Side-chain substitutions in a minibinder against a bacterial HTH HARE-type domain

The target was a bacterial HTH HARE-type domain-containing protein: MEFLDAALTVLGEEGRPLHWTVVQDLALRRGYLDPFAQRDIRKHLLAALARGVRDERVLRHGKGVFALAGTPPTPEGPKGMA

The starting binder had 64 residues: GGPEVPYSARQQASIDEFMRDIEDYFRKNGIDMGDTEDDPVAYERANRAFNMLQDEMVAKYRAQ

Predicted starting complex, target first:
């Protein structure tokens, strides 16, 4: 999976703003990024998120914090809300 | 659900260990994430450390 696709997938599954390192952690654990084949993962992921912001597919909510366009801005909430 | 790219048990163990090693290394060495706007030197240092630990994980995995 390409880096922007992996980021969009994680952000969509979580449905809330995430720090880019959490996006990376989940993408690696879920198999959306392949650490056995892909290099410079940190740089490529951040570049992909920045491109997503320019294309208005991703919103930047703060330092290093990103969300899908249209994601509710509520970082707090009951567990298991999907 | 997610994509149909399942990790083998051995791959999963290697990835879990790698991610724990990164967290430990960053903590022990005082390496912050280093957002490019705030501390680009720290960011580049963290990138090199991440890549180095990744290379070690891959080498270990392939040797086993």
């Amino acid at each position: 999976m390409e880096f922007l696709d992996a980021a969009l997938t994680v952000l969509g599954e979580e449905g809330r703003p995430l720090h880019w390192t959490v996006v990376q952690d989940l993408a690696l654990r879920r198999g959306y990024l392949d650490p056995f084949a892909q290099r410079d993962i940190r740089k490529h992921l951040l570049a992909a998120l920045a491109r997503g912001v320019r294309d208005e597919r991703v919103l930047r909510h703060g330092k290093g914090v990103f969300a899908l366009a249209g994601t509710p801005p509520t970082p707090e909430g009951p567990k298991g809300m999907a | 659900g997610g994509p149909e790219v399942p990790y083998s048990a051995r791959q999963q163990a290697s990835i879990d260990e790698f991610m724990r090693d990164i967290e430990d290394y960053f903590r022990k060495n005082g390496i912050d994430m280093g957002d490019t706007e705030d501390d680009p030197v720290a960011y580049e240092r963290a990138n090199r450390a991440f890549n180095m630990l990744q290379d070690e994980m891959v080498a270990k995995y392939r040797a086993q």

The site had a nonpolar patch around the target's Leu28, Pro35 and Phe36, a charged stretch from Arg39 to Lys43, and a smaller nonpolar patch at Trp20 and Leu46. The binder met it with two helices, their connecting loop and an N-terminal loop. Every structure and binding outcome here was computed, and none was measured.

We began with tryptophan in place of Met19 in the first helix, and glutamate in place of Asn47 and tyrosine in place of Phe50 in the second. Predicted binding was weaker than for the start, our initial running best. Tyr50 hydrogen-bonded to target Gln24, and Glu47 paired with target Arg42 but lay near Asp40, whose like charge may have offset those gains.

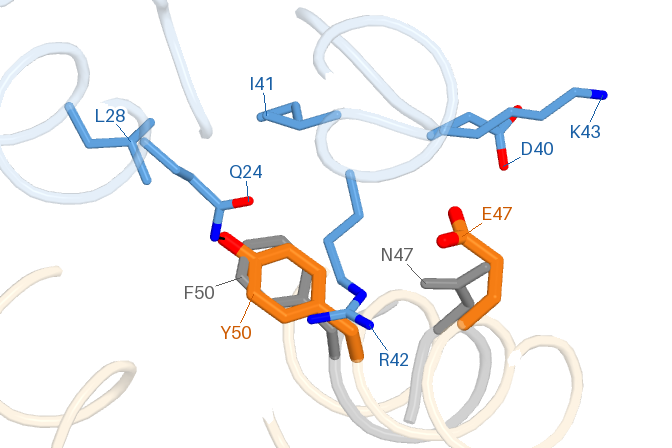
Tyrosine in place of Phe50 and glutamate in place of Asn47 near target Gln24, Asp40 and Arg42, with old side chains gray, new ones orange and the target blue. These views use one predicted model apiece and draw its polar contacts as dashes; the text goes by what most predictions agree on, which may be fewer bonds.

Methionine in place of Phe18, in the first helix, left predicted binding about the same. Both side chains only grazed target Pro35, so there was probably little to lose.

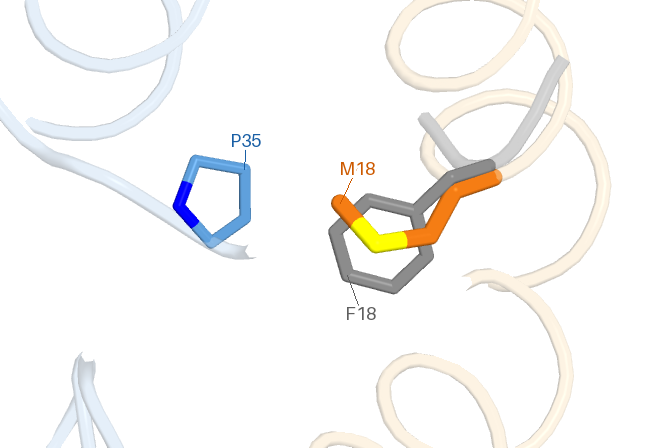
Methionine in place of Phe18, beside target Pro35.

The next step put glycine in place of Gln11, tryptophan in place of Met19 and glutamate in place of Asp55, all in helices. The modelled interface deteriorated. Glycine gave up most of the contact with target Phe36, and Glu55, though still acidic, lost the salt bridge to target Arg39.

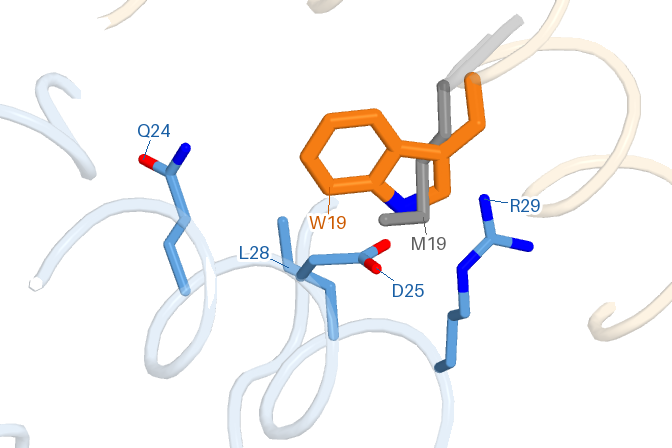
Tryptophan in place of Met19, near target Gln24, Asp25, Leu28 and Arg29.

With glutamate in place of Gly2, leucine in place of Tyr7 and lysine in place of Met57, the design was less likely to bind, by the model. In the N-terminal loop, Leu7 lacked tyrosine's hydrogen bonds to the target backbone at Leu28 and Leu33. In the second helix, Lys57 kept target Phe36 but lost Pro35.

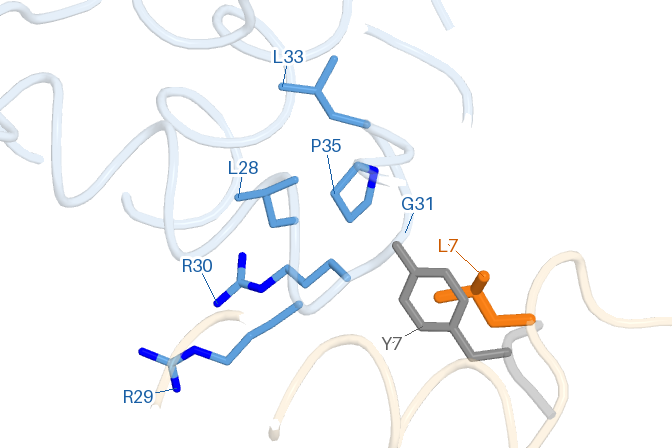
Leucine in place of Tyr7, near target Leu28, Gly31 and Leu33.

Valine in place of Gly2 made no real difference to predicted binding. Near the chain's tip, glycine had only brushed target Tyr32, and valine found no lasting partner.

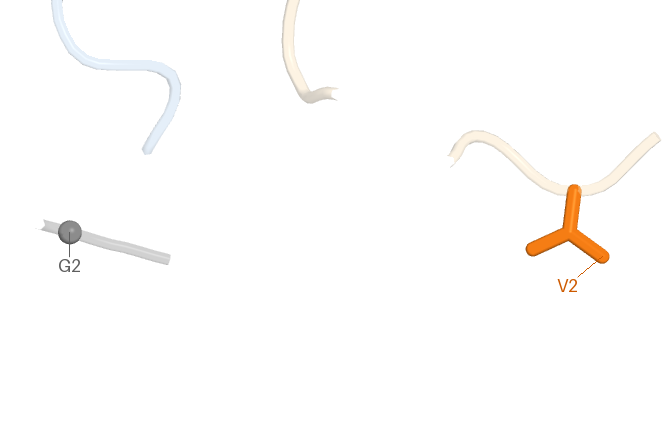
Valine in place of Gly2, with the old binder laid onto the new pose and no target residue nearby.

Then came tyrosine in place of Asn51 and valine in place of Gln54, in the second helix. Predicted binding was far weaker, and the binder could not be placed reliably. Asn51 had hydrogen-bonded to target Asp40, and Gln54 to the target backbone at Pro35 and Gln38, suggesting that one or both amides anchored the helix.

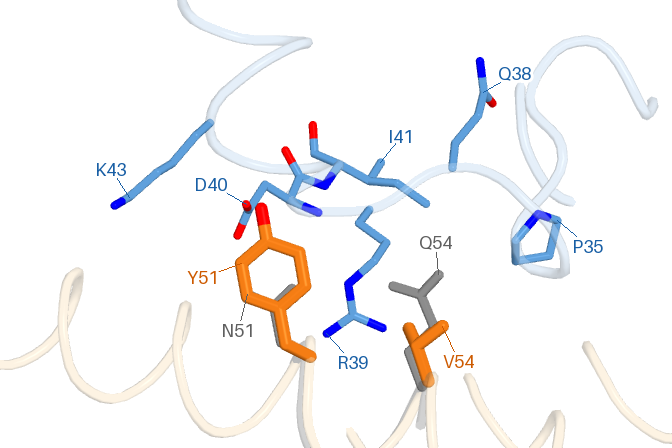
Tyrosine in place of Asn51 and valine in place of Gln54, laid onto the earlier pose near target Pro35, Gln38 and Asp40.

Methionine in place of Tyr7, glutamine in place of Ala46 and alanine in place of Gln54 weakened predicted binding. Gln46 gained a hydrogen bond to target Arg42, apparently too little to repay the bonds to the target backbone lost at positions 7 and 54.

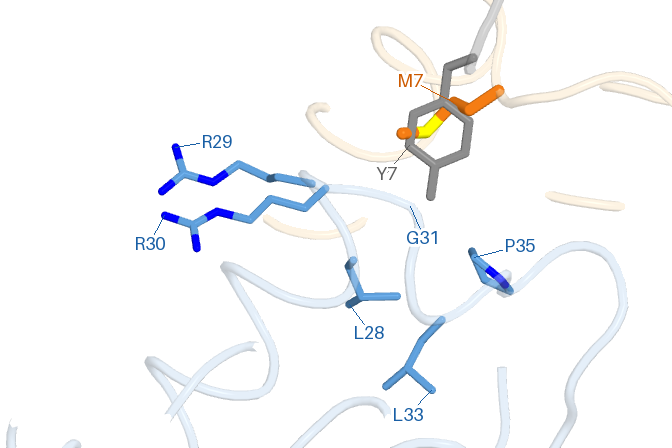
Methionine in place of Tyr7, near target Leu28, Gly31 and Leu33.

With valine in place of Phe18 and phenylalanine in place of Tyr43, the modelled interface deteriorated sharply. Val18 had no stable target contact, while the ring at 43, in the second helix, traded target Trp20 for Lys43 and kept Leu46. These modest shifts do not readily explain so large a loss.

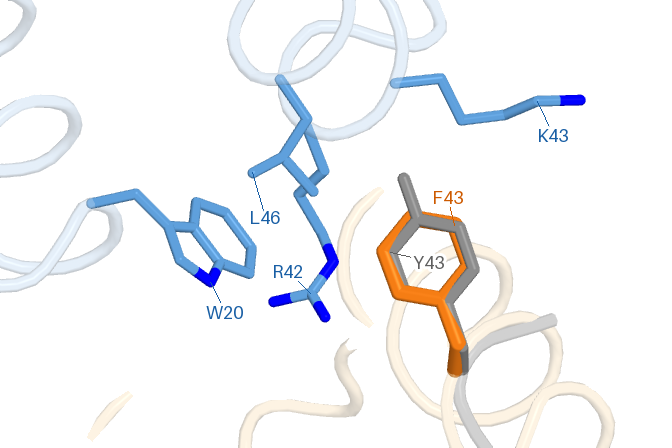
Phenylalanine in place of Tyr43, near target Trp20, Lys43 and Leu46.

Histidine in place of Met19, tryptophan in place of Asn47 and isoleucine in place of Met57 made the design far less likely to bind, by the model. No dependable arrangement emerged. The old residues had touched target Leu28, Arg42 and Phe36, respectively, so several parts of the interface may have been disturbed at once.

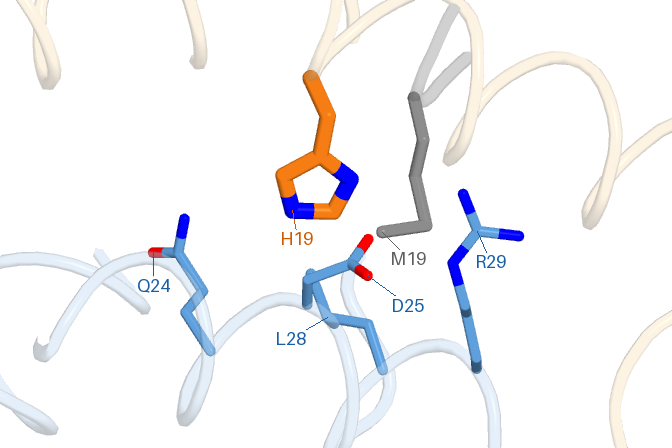
Histidine in place of Met19, with target Asp25, Leu28 and Arg29.

Next came phenylalanine in place of Tyr7 and leucine in place of Met19. The modelled interface improved, and this variant replaced the start as the running best. Phe7 exchanged hydrogen bonds for wider packing, reaching target Asp34, Pro35 and Phe36. Leu19, nonpolar and well suited to a helix, stayed against target Leu28 and Arg29. Either substitution could have been responsible.

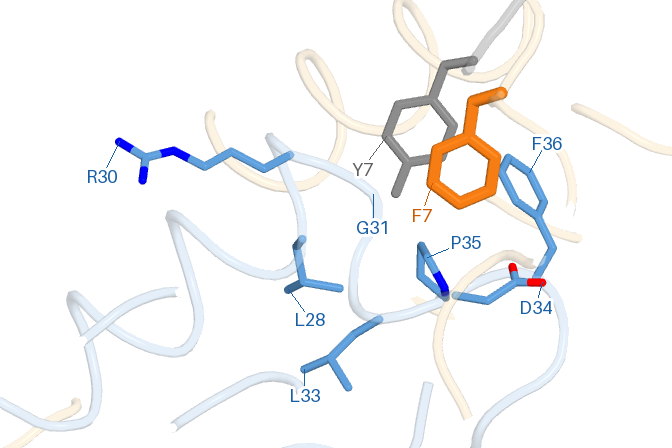
Phenylalanine in place of Tyr7, near target Gly31, Asp34, Pro35 and Phe36.

On that background, tyrosine in place of Phe7, methionine in place of Phe18 and tryptophan in place of Phe50 left predicted binding level, and were not kept. Tyr7 recovered its hydrogen bonds, and Trp50 still lay against target Gln24 and Arg42, suggesting room for a larger ring.

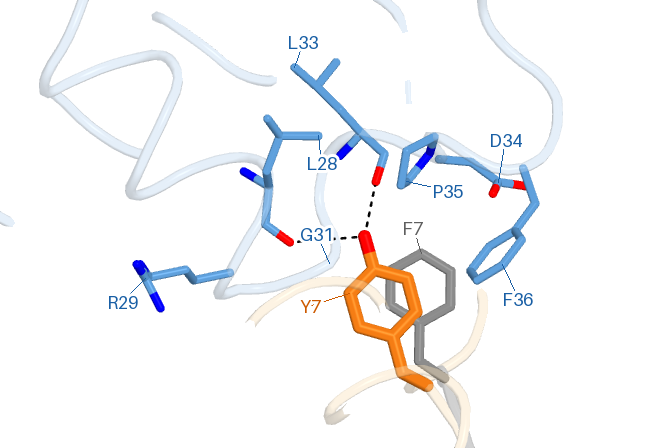
Tyrosine in place of Phe7, near target Leu28, Gly31 and Leu33.

Arginine in place of Asp24, in the first helix, strengthened predicted binding and was carried forward. Neither residue held a contact with the target, so the contacts do not explain why this charge reversal helped.

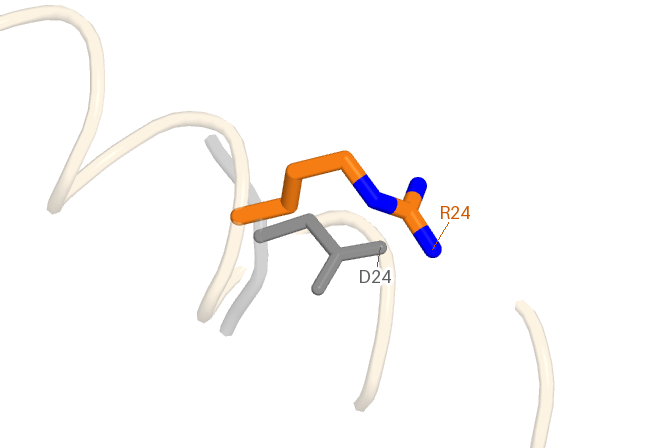
Arginine in place of Asp24, with no target residue close enough to show.

The following step put glutamate in place of Gln11, lysine in place of Gln12 and proline in place of Glu37. Predicted binding was weaker. Glu11 still touched target Phe36, but Lys12 lost a hydrogen bond to the backbone of target Arg29. The connecting loop lost its bonds to target His19 and Lys63, perhaps because proline reshaped it.

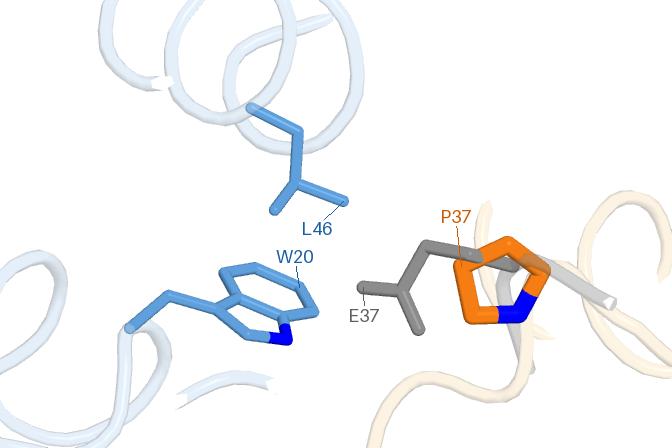
Proline in place of Glu37, near target Trp20 and Leu46.

With leucine in place of Phe7 and aspartate in place of Phe50, the modelled interface deteriorated. Leu7 touched only target Gly31. Asp50 formed a salt bridge with target Arg42, probably a poor exchange for a ring spanning target Gln24, Ile41 and Arg42.

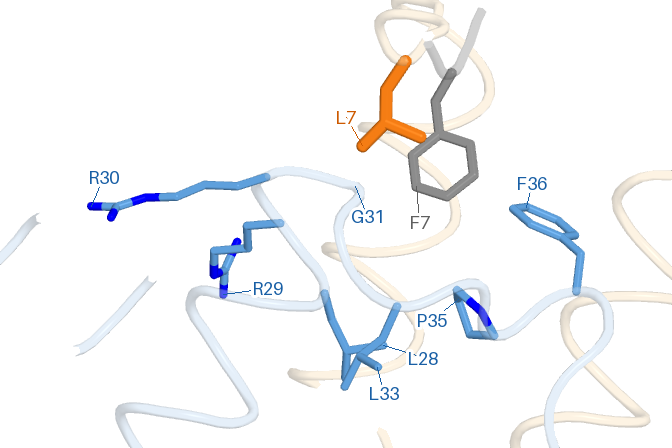
Leucine in place of Phe7, near target Gly31, Pro35 and Phe36.

Leucine in place of Phe7, lysine in place of Gln12 and alanine in place of Asp35 made the design more likely to bind, by the model, and all three entered the running best. Ala35 gave up target His19 and Lys63 but bonded through its backbone to target Arg42, while the binder's Thr36 settled against target Trp20 and Leu46. Since Leu7 and Lys12 both shed contacts, the connecting loop was a plausible source of the gain, though Ala35 was never tried alone.

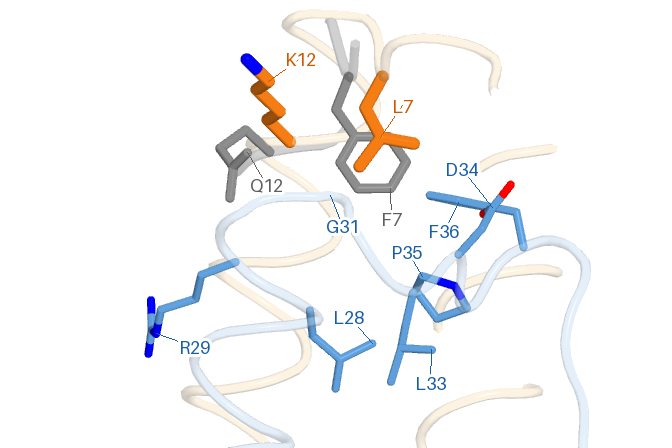
Leucine in place of Phe7 and lysine in place of Gln12, near target Arg29, Gly31 and Phe36.

Asparagine in place of Leu19 and glutamate in place of Asn47 left predicted binding much weaker. Asn19 hydrogen-bonded to target Asp25 but abandoned the packing against Leu28 and Arg29. Glu47 again reached target Arg42 while sitting close to the negatively charged Asp40.

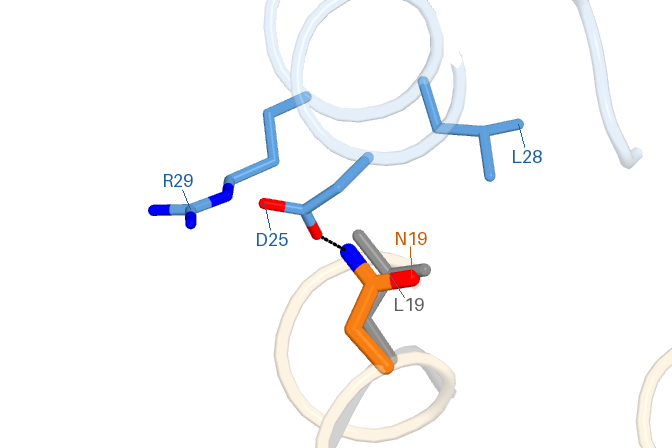
Asparagine in place of Leu19, near target Asp25, Leu28 and Arg29.

Tryptophan in place of Tyr43 scarcely changed predicted binding and was not kept. The larger ring retained target Leu46 and added Arg42 and Lys43, so extra contact alone brought no evident benefit.

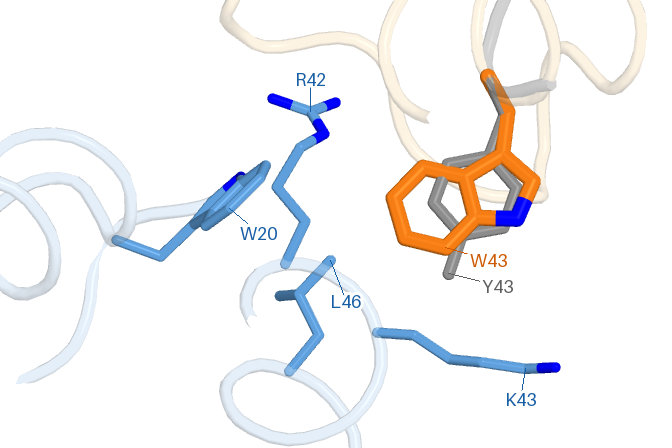
Tryptophan in place of Tyr43, near target Arg42, Lys43 and Leu46.

With asparagine in place of Gly1, valine in place of Ser14 and aspartate in place of Val58, the modelled interface deteriorated. Asn1 had no lasting partner. Val14 packed against target Phe36 from the first helix, but Asp58 in the second nearly lost that ring, plausibly because a carboxylate suits a nonpolar surface poorly.

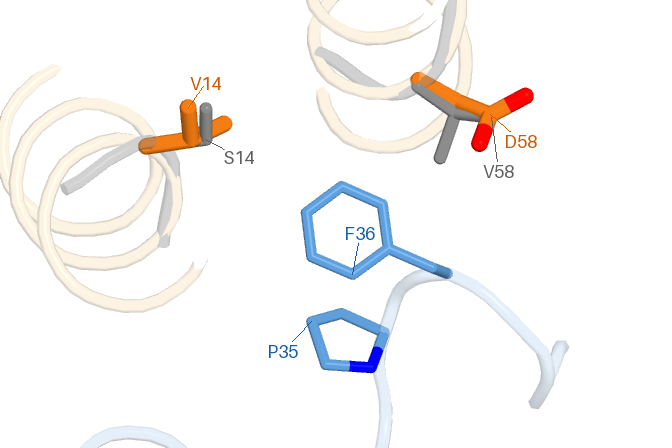
Aspartate in place of Val58 and valine in place of Ser14, near target Pro35 and Phe36.

The best design overall carried Leu7, Lys12, Leu19, Arg24 and Ala35, with a confidently modelled interface and far stronger predicted binding than the start. Its sequence was: GGPEVPLSARQKASIDEFLRDIERYFRKNGIDMGATEDDPVAYERANRAFNMLQDEMVAKYRAQ

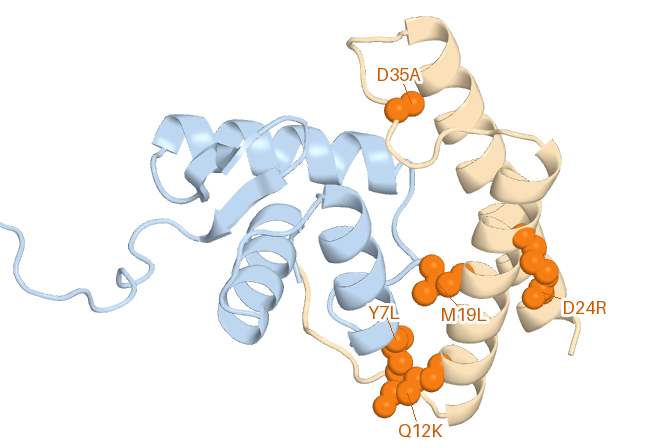
The whole final complex, with the target pale blue, the binder pale orange and side chains that differ from the start as orange spheres.

What did this target want? The predictions favored a largely nonpolar cover for its Leu28, Pro35 and Phe36, supplied by the binder's Ile15, Leu19, Met57, Val58 and Tyr61. Along the charged stretch, they favored an aromatic ring at binder position 50 and neutral, hydrogen-bonding amides at 47, 51 and 54. The binder's aspartates at 16, 38 and 55 paired with target Arg29, Lys63 and Arg39. Tyrosine or tryptophan served at 43, alanine at 35 accompanied new loop packing, and arginine at 24 helped without direct contact.

The predictions went against designs with acids at binder positions 47, 50 or 58, polar or bulky aromatic residues at 19, no amide at 54, or Val18 together with Phe43. Those substitutions all came in combinations, so each individual warning remains an inference.